# Designing a minibinder for a bacterial cysteine-rich CPCC domain-containing protein

Target sequence: MNEPHPCPCCGYLQFSEPPGSYDICPICFWEDDGLQLEFATTLEGGANHITLLEAQRNYRRFGACVESMRASVRAATSDDARDPTWRPIDPEQDSFADWDEDARERAPAGADRYYWRPTFWRRAR

Starting binder: MSLKEKKIIAQKIKKIILKSIDKQIFPLLDDNDDDDDSKKELKELKKLYDFYSSEEFFNFLVFIIPN

Predicted structure:
């Protein structure tokens, strides 16, 4: 009954939980690590061992978040629902917290954690 | 038990541990109370996150799961 949630690497609605399920997307192989979504340009560690930014670039290039997993994923089809607003990270437009900094301020309760949505809490304005 | 089956179990264990760490980290990220105890706690939790998300820990889990 739960609404499906987008994989941030490929945009397809493959997760049954909000960010942080640690489930693996069958389309791109991204593991749903909510900290790597939050720190999308700086956190190279975590479940995926590359940043979300790099994982998205890889998916566009060869169809998986890392090259070694190309044979382990399935290509998306027209039957796979995608978040229609999803887009790859735009480093010029999108703002992310920095994993290597000690302080993080102003994440309001209930904030939208998906960077591509207009309700994203770090939206520049 | 096959290697594939051991990896499935290891992934489930890793998921439980990391979700527990995330539940402690996210409130500290969202808290604008900038005291020294909160900063120290977050720093220690980041170390735990790095360790339990590592390939070394995953491989350890696979190794100790009995056949």
């Amino acid at each position: 009954m739960n609404e499906p949630h987008p994989c941030p690497c490929c945009g397809y609605l493959q997760f049954s939980e909000p960010p942080g399920s640690y489930d693996i997307c069958p389309i791109c192989f991204w593991e749903d690590d909510g900290l790597q979504l939050e720190f999308a340009t700086t956190l190279e560690g975590g479940a995926n061992h590359i940043t979300l930014l790099e994982a998205q670039r890889n998916y566009r290039r060869f169809g998986a978040c890392v090259e070694s997993m190309r044979a382990s994923v399935r290509a998306a089809t027209s039957d796979d629902a995608r978040d229609p607003t999803w887009r790859p990270i735009d480093p010029e437009q999108d703002s992310f917290a920095d994993w290597d900094e000690d302080a993080r301020e102003r994440a309001p309760a209930g904030a939208d954690r998906y960077y591509w949505r207009p309700t994203f809490w770090r939206r520049a304005r | 038990m096959s290697l594939k089956e051991k990896k499935i179990i290891a992934q489930k264990i890793k998921k439980i541990i990391l979700k527990s760490i995330d539940k402690q980290i996210f409130p500290l990220l969202d808290d604008n109370d900038d005291d020294d105890d909160s900063k120290k706690e977050l720093k220690e939790l980041k170390k735990l996150y790095d360790f339990y998300s590592s390939e070394e820990f995953f491989n350890f889990l696979v190794f100790i799961i009995p056949n």

All structures and outcomes here are computed, not measured, and real binding may differ.

## 1. K14 and Y49

Do K to M at position 14 and Y to F at position 49 help the starting binder stick to the target?

Prediction: No, modelled binding is far worse, so the starting binder remains the template, the best design so far.

On the first helix, K14 loses its salt bridge to target E31. On the second, Y49 gives up its hydrogen bond to target D33 and its packing against target L35, G46 and W99. The binder docks differently, with M14 against target M69 and F49 grazing target S68.

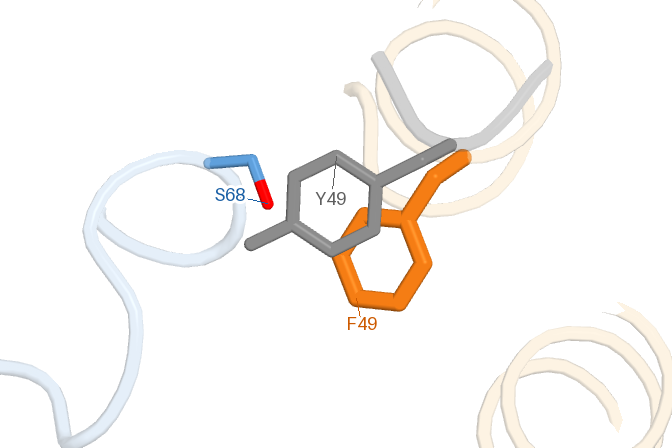
Y to F at position 49 near target S68, with the old binder overlaid on the new pose, old side chains gray, new ones orange and target residues blue. In every panel, a dashed line is a polar contact in that particular model; the text counts only contacts that most of the models share.

## 2. D50 and S53

Should D to P at position 50 with S to A at position 53 be avoided?

Prediction: No, the pair boosts computed binding and becomes the template.

On the second helix, A53 rests on target G46 as serine did, and position 50 trades a faint contact with target W99 for one with G45. Binder D30 loses its salt bridge to target R113. These contacts do not explain the gain, though a small nonpolar group may suit the exposed backbone of a glycine.

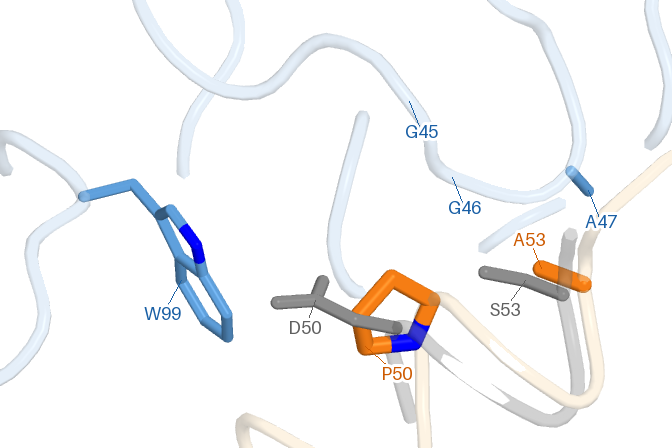
D to P at position 50 and S to A at position 53, with target G45, G46, A47 and W99.

## 3. L18 and L42

Does changing L to F at both positions 18 and 42 make the association less stable?

Prediction: Yes, the modelled association is much less stable.

F18 keeps the contact with target Y22 and adds A47, while position 42 switches from target R104 to W99. However, binder Q11 and Y49 lose their hydrogen bonds to target E31 and D33. The bulkier rings may disturb the surrounding fit.

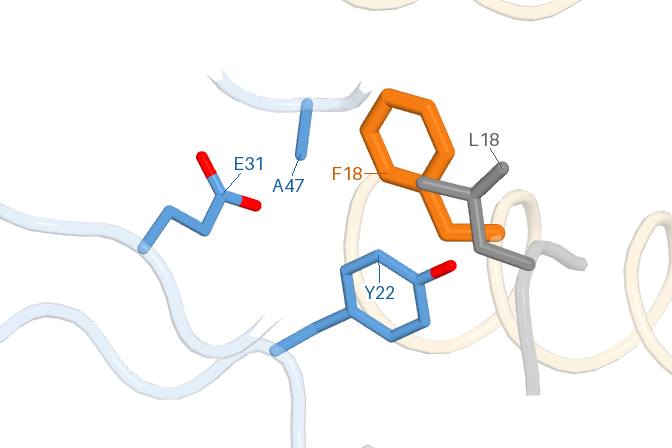
L to F at position 18, with target Y22, E31 and A47.

## 4. N32 and Y49

Does the variant with N to G at position 32 and Y to F at position 49 outperform the template?

Prediction: No, it is expected to underperform by a wide margin.

Loop position 32 makes no lasting contact either way. F49 lacks the hydroxyl that bonded to target D33 and lies against target Y22 and G46 in a shifted pose. Binder Q11 also loses its hydrogen bonds.

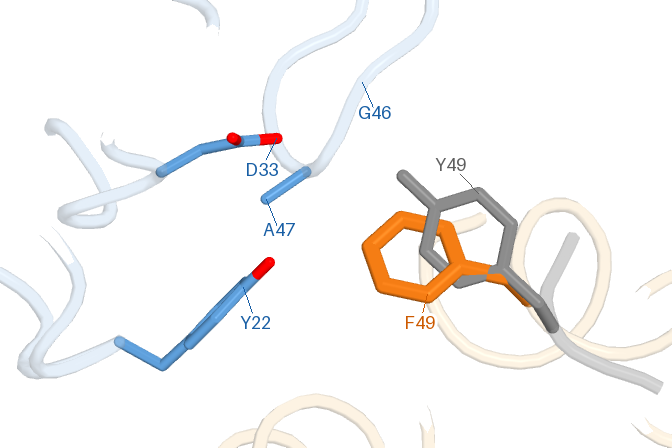
Y to F at position 49, with target Y22, D33, G46 and A47 and the old binder overlaid on the new pose.

## 5. F26 and Y49

Would you expect F to Q at position 26 and Y to I at position 49 to tighten binding?

Prediction: No, computed binding stays roughly level, and the template is kept.

Q26 gives up the ring's packing on target L35 and R113. I49 loses the bond to target D33 and settles against target Y22, G46 and A47. As the pose shifts, binder L29 reaches target L35 and W99, and binder K39 pairs with target D102. These gains may compensate, so tyrosine 49 does not appear indispensable.

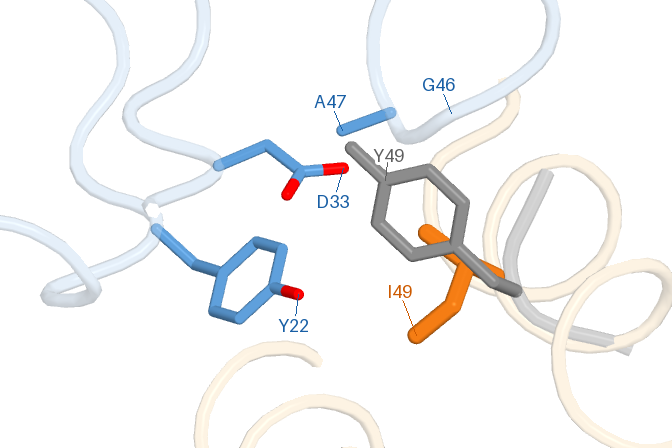
Y to I at position 49, with target Y22, D33, G46 and A47 and the old binder overlaid on the new pose.

## 6. L28 and Y49

Is L to Q at position 28 with Y to F at position 49 a pair to avoid?

Prediction: Yes, modelled binding drops sharply.

In the template, L28 only brushes target R104, whereas Y49 bonds to target D33 amid extensive packing. That makes position 49 the likelier cause, but the variant cannot be placed reliably enough to tell.

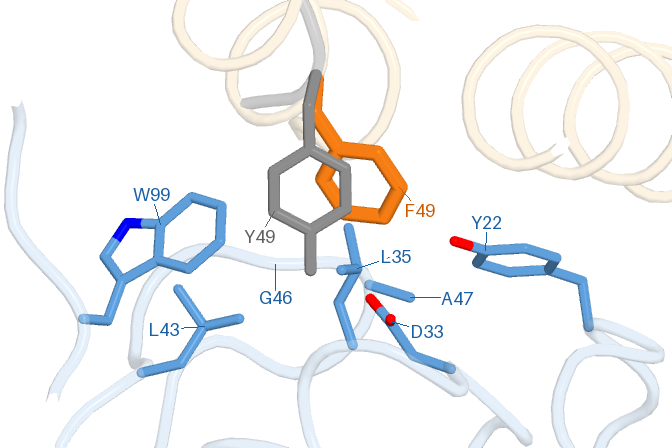
Y to F at position 49, overlaid on the template's pose, with target D33, L35, G46 and W99.

## 7. L28 and D33

Do L to V at position 28 and D to H at position 33 destabilize the complex?

Prediction: Yes, the computed complex is far less stable.

V28 loses a light touch on target R104, while the binder's loop engages that arginine through the H33 backbone and a D34 salt bridge. Meanwhile, binder I25 and F26 leave target L35, and binder L29 leaves target F39. The new polar contacts apparently cannot replace this hydrophobic packing.

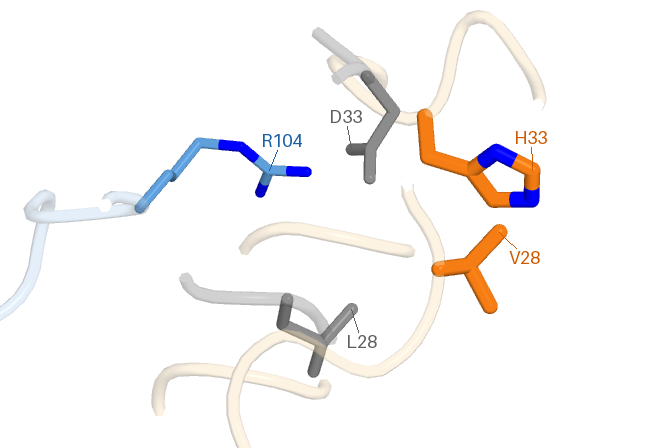
L to V at position 28 and D to H at position 33, with target R104 and the old binder overlaid on the new pose.

## 8. L18 and A53

Is it correct that L to R at position 18 with A to Y at position 53 beats the template?

Prediction: No, it is expected to fall far short.

No dependable pose emerges. Arginine brings charge to where leucine lay against target Y22, and tyrosine brings a large ring to where alanine met target G46. Either could plausibly spoil a close fit.

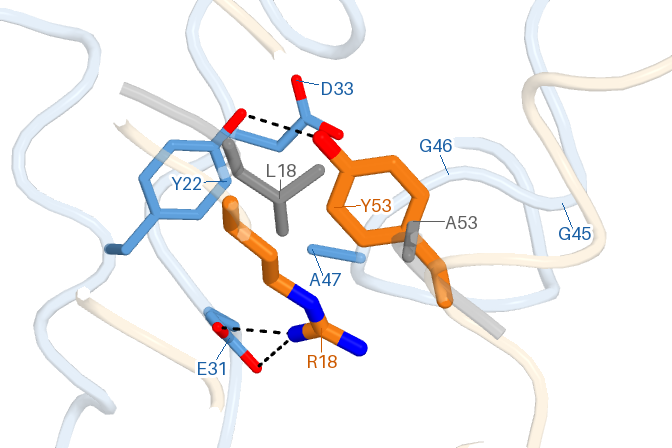
L to R at position 18 and A to Y at position 53, with target Y22, G45, G46 and A47.

## 9. L29 and Y49

Does the binder hold on better with L to A at position 29 and Y to F at position 49?

Prediction: No, modelled binding is much weaker.

The short A29 no longer reaches target F39. F49 packs against target Y22, L35 and G46, but loses D33 and W99. Both changes remove contacts, and their effects cannot be separated.

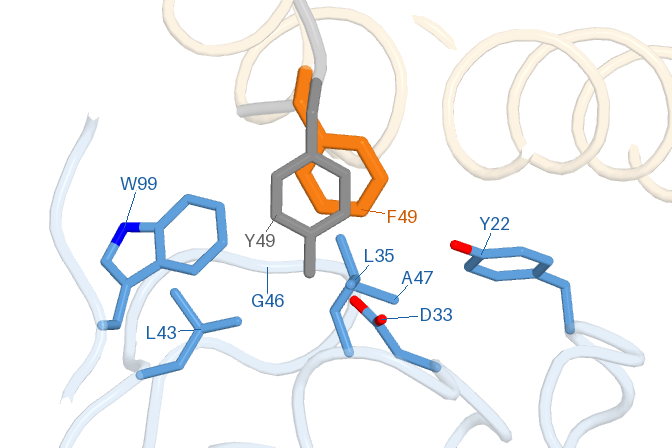
Y to F at position 49, with target Y22, D33, L35, G46 and W99.

## 10. F26 and L42

Should a designer steer clear of F to W at position 26 with L to I at position 42?

Prediction: Yes, computed binding falls steeply.

W26 keeps target L35 but exchanges R113 for R106, and I42 only skims target R104, where leucine packed. Side-chain shape may matter, but these modest differences do not explain so large a loss.

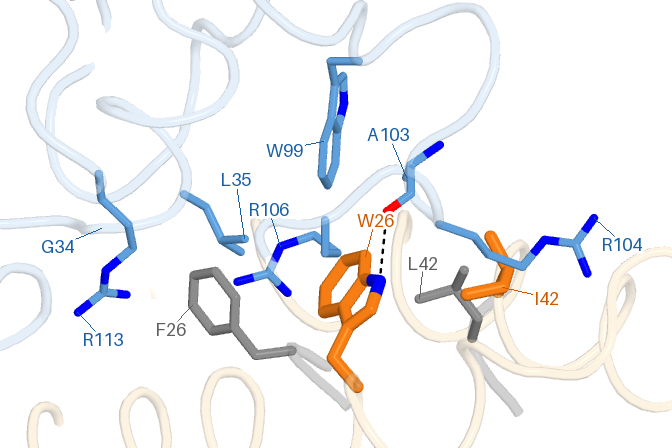
F to W at position 26 and L to I at position 42, with target L35, R104, R106 and R113.

## 11. L29 and L42

Do L to F at position 29 and L to S at position 42 loosen the association?

Prediction: Yes, it is expected to become much less stable.

F29 loses target F39, which binder F26 now contacts, and the small S42 scarcely meets target R104. Binder I25 also leaves target L35. The rearrangement suggests that a larger hydrophobic group need not fit where leucine does.

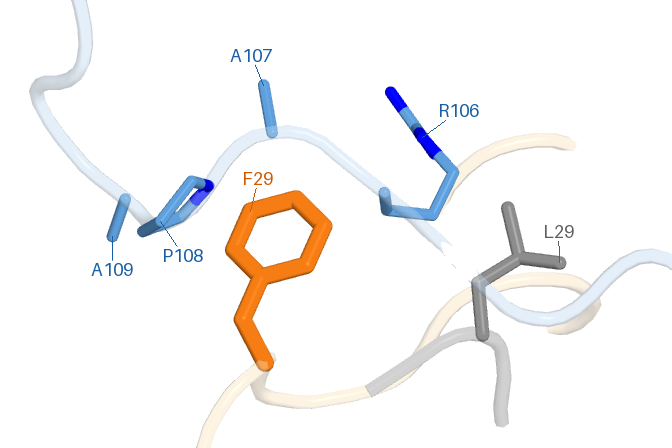
L to F at position 29, with target R106, A107, P108 and A109 and the old binder overlaid on the new pose.

## 12. D22 and D31

Does the variant with D to S at position 22 and D to N at position 31 surpass the template?

Prediction: Yes, it binds better in the model and becomes the template.

On the first helix, S22 gives up aspartate's hydrogen bond to target Y22 and packs against target L35. Binder Y49 now bonds to target Y22, binder L18 adds target A47, and binder D30 regains target R113. Loop position 31 remains marginal, brushing target R106 instead of R104.

In the starting design, binder D22 sits near the like-charged target D33. Removing that repulsion may help, though neither change is tested alone.

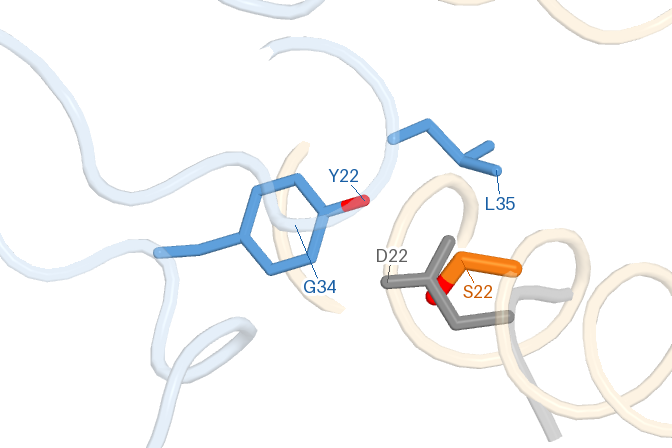
D to S at position 22, with target Y22, G34 and L35.

## 13. K19 and Y49

Do K to F at position 19 and Y to E at position 49 improve the binder's grip?

Prediction: No, computed binding is far worse.

The variant's placement is uncertain. F19 cannot form lysine's salt bridge to target E17, and E49 would replace a well-packed ring with a negative charge beside target D33, probably a poor match.

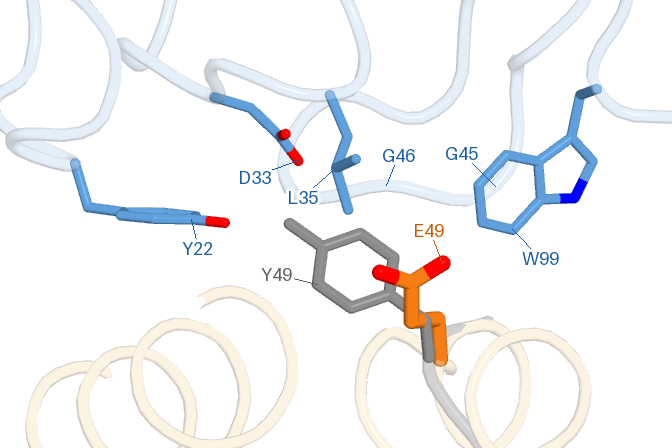
Y to E at position 49, overlaid on the template's pose, with target Y22, D33, L35 and W99.

## 14. D30 and A53

Are D to N at position 30 and A to S at position 53 best left out?

Prediction: Yes, expected binding drops heavily.

No trustworthy pose is found. N30 lacks the charge that paired with target R113. S53 restores the starting residue where alanine packs on target G46 and bonds through its backbone to target H49. Earlier templates manage with serine or without that salt bridge, so the size of the loss is unexplained.

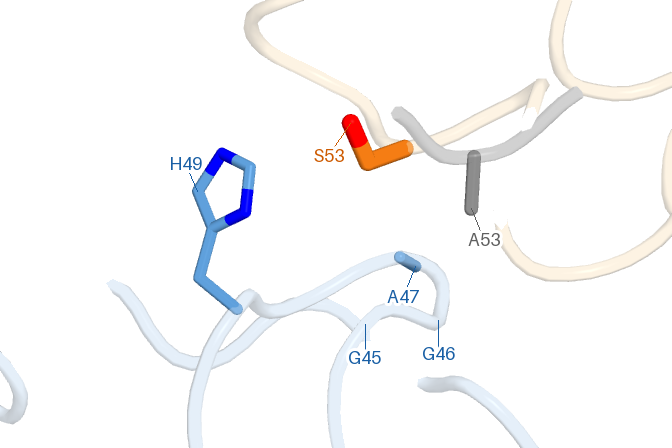
A to S at position 53, with target G45, G46, A47 and H49.

## 15. L42 and A53

Do L to Q at position 42 and A to K at position 53 weaken the complex?

Prediction: Yes, the modelled complex is much less stable.

Again the docking is unresolved. Lysine may be too long for alanine's place against target G46. L42 only grazes target R104 in this template, so any harm from glutamine may be indirect.

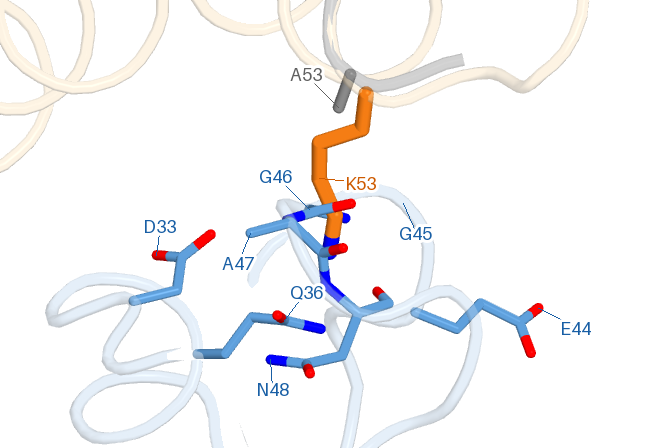
A to K at position 53, overlaid on the template's pose, with target E44, G45, G46 and A47.

## 16. L18 and L29

Is it fair to say that L to W at position 18 with L to A at position 29 outperforms the template?

Prediction: No, its computed binding is far poorer.

The model settles on no reliable arrangement. Tryptophan may crowd leucine's site against target Y22 and A47, while alanine is probably too short to reach target F39.

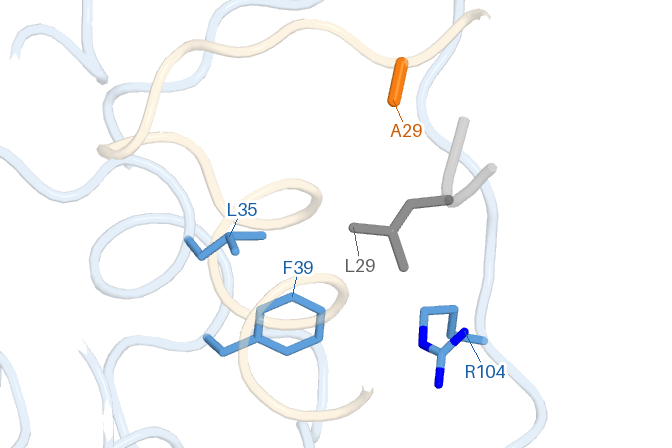
L to A at position 29, overlaid on the template's pose, with target L35, F39 and R104.

## What the target wants from a binder

The best design is variant 12, which carries S22, N31, P50 and A53. It is predicted to bind far better than the start, with a confidently modelled interface.

Final binder: MSLKEKKIIAQKIKKIILKSISKQIFPLLDNNDDDDDSKKELKELKKLYPFYASEEFFNFLVFIIPN

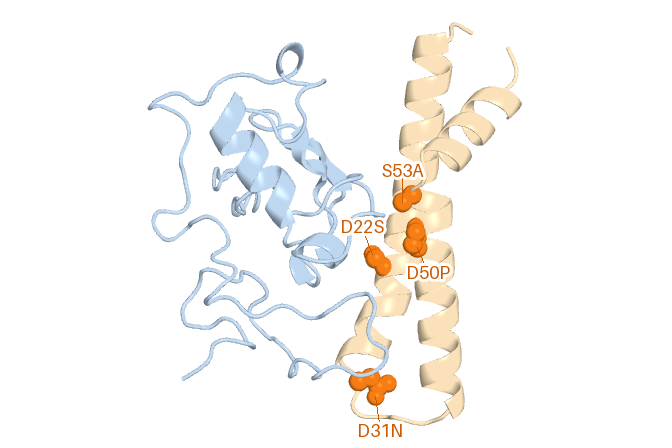
The final complex, with the target pale blue, the binder pale orange and the changed side chains as orange spheres.

The predictions favor hydrophobic packing along the first helix: L18 against target Y22 and A47, I25 and F26 against target L35, and L29 against target F39. Small, uncharged S22 fits among them. On the second helix, they favor Y49, which bonds to target Y22 and D33 and packs on L35 and W99, and a small A53 against target G46.

Polar contacts surround this core. Binder K15 and K19 pair with target D23 and E17, and binder D30 and D34 with target R113 and R106. Binder Q11 bonds to target E31, and binder K46 to the backbone of target W99 and E101.

Because every change is tested in a pair, the cautions are inferences. The predictions disfavor negative charge near target D33, bulky residues at binder positions 18 and 53, and replacing L28, L29 or L42. Every variant with F or E at position 49 fares far worse, while isoleucine there breaks even alongside Q26 in a shifted pose.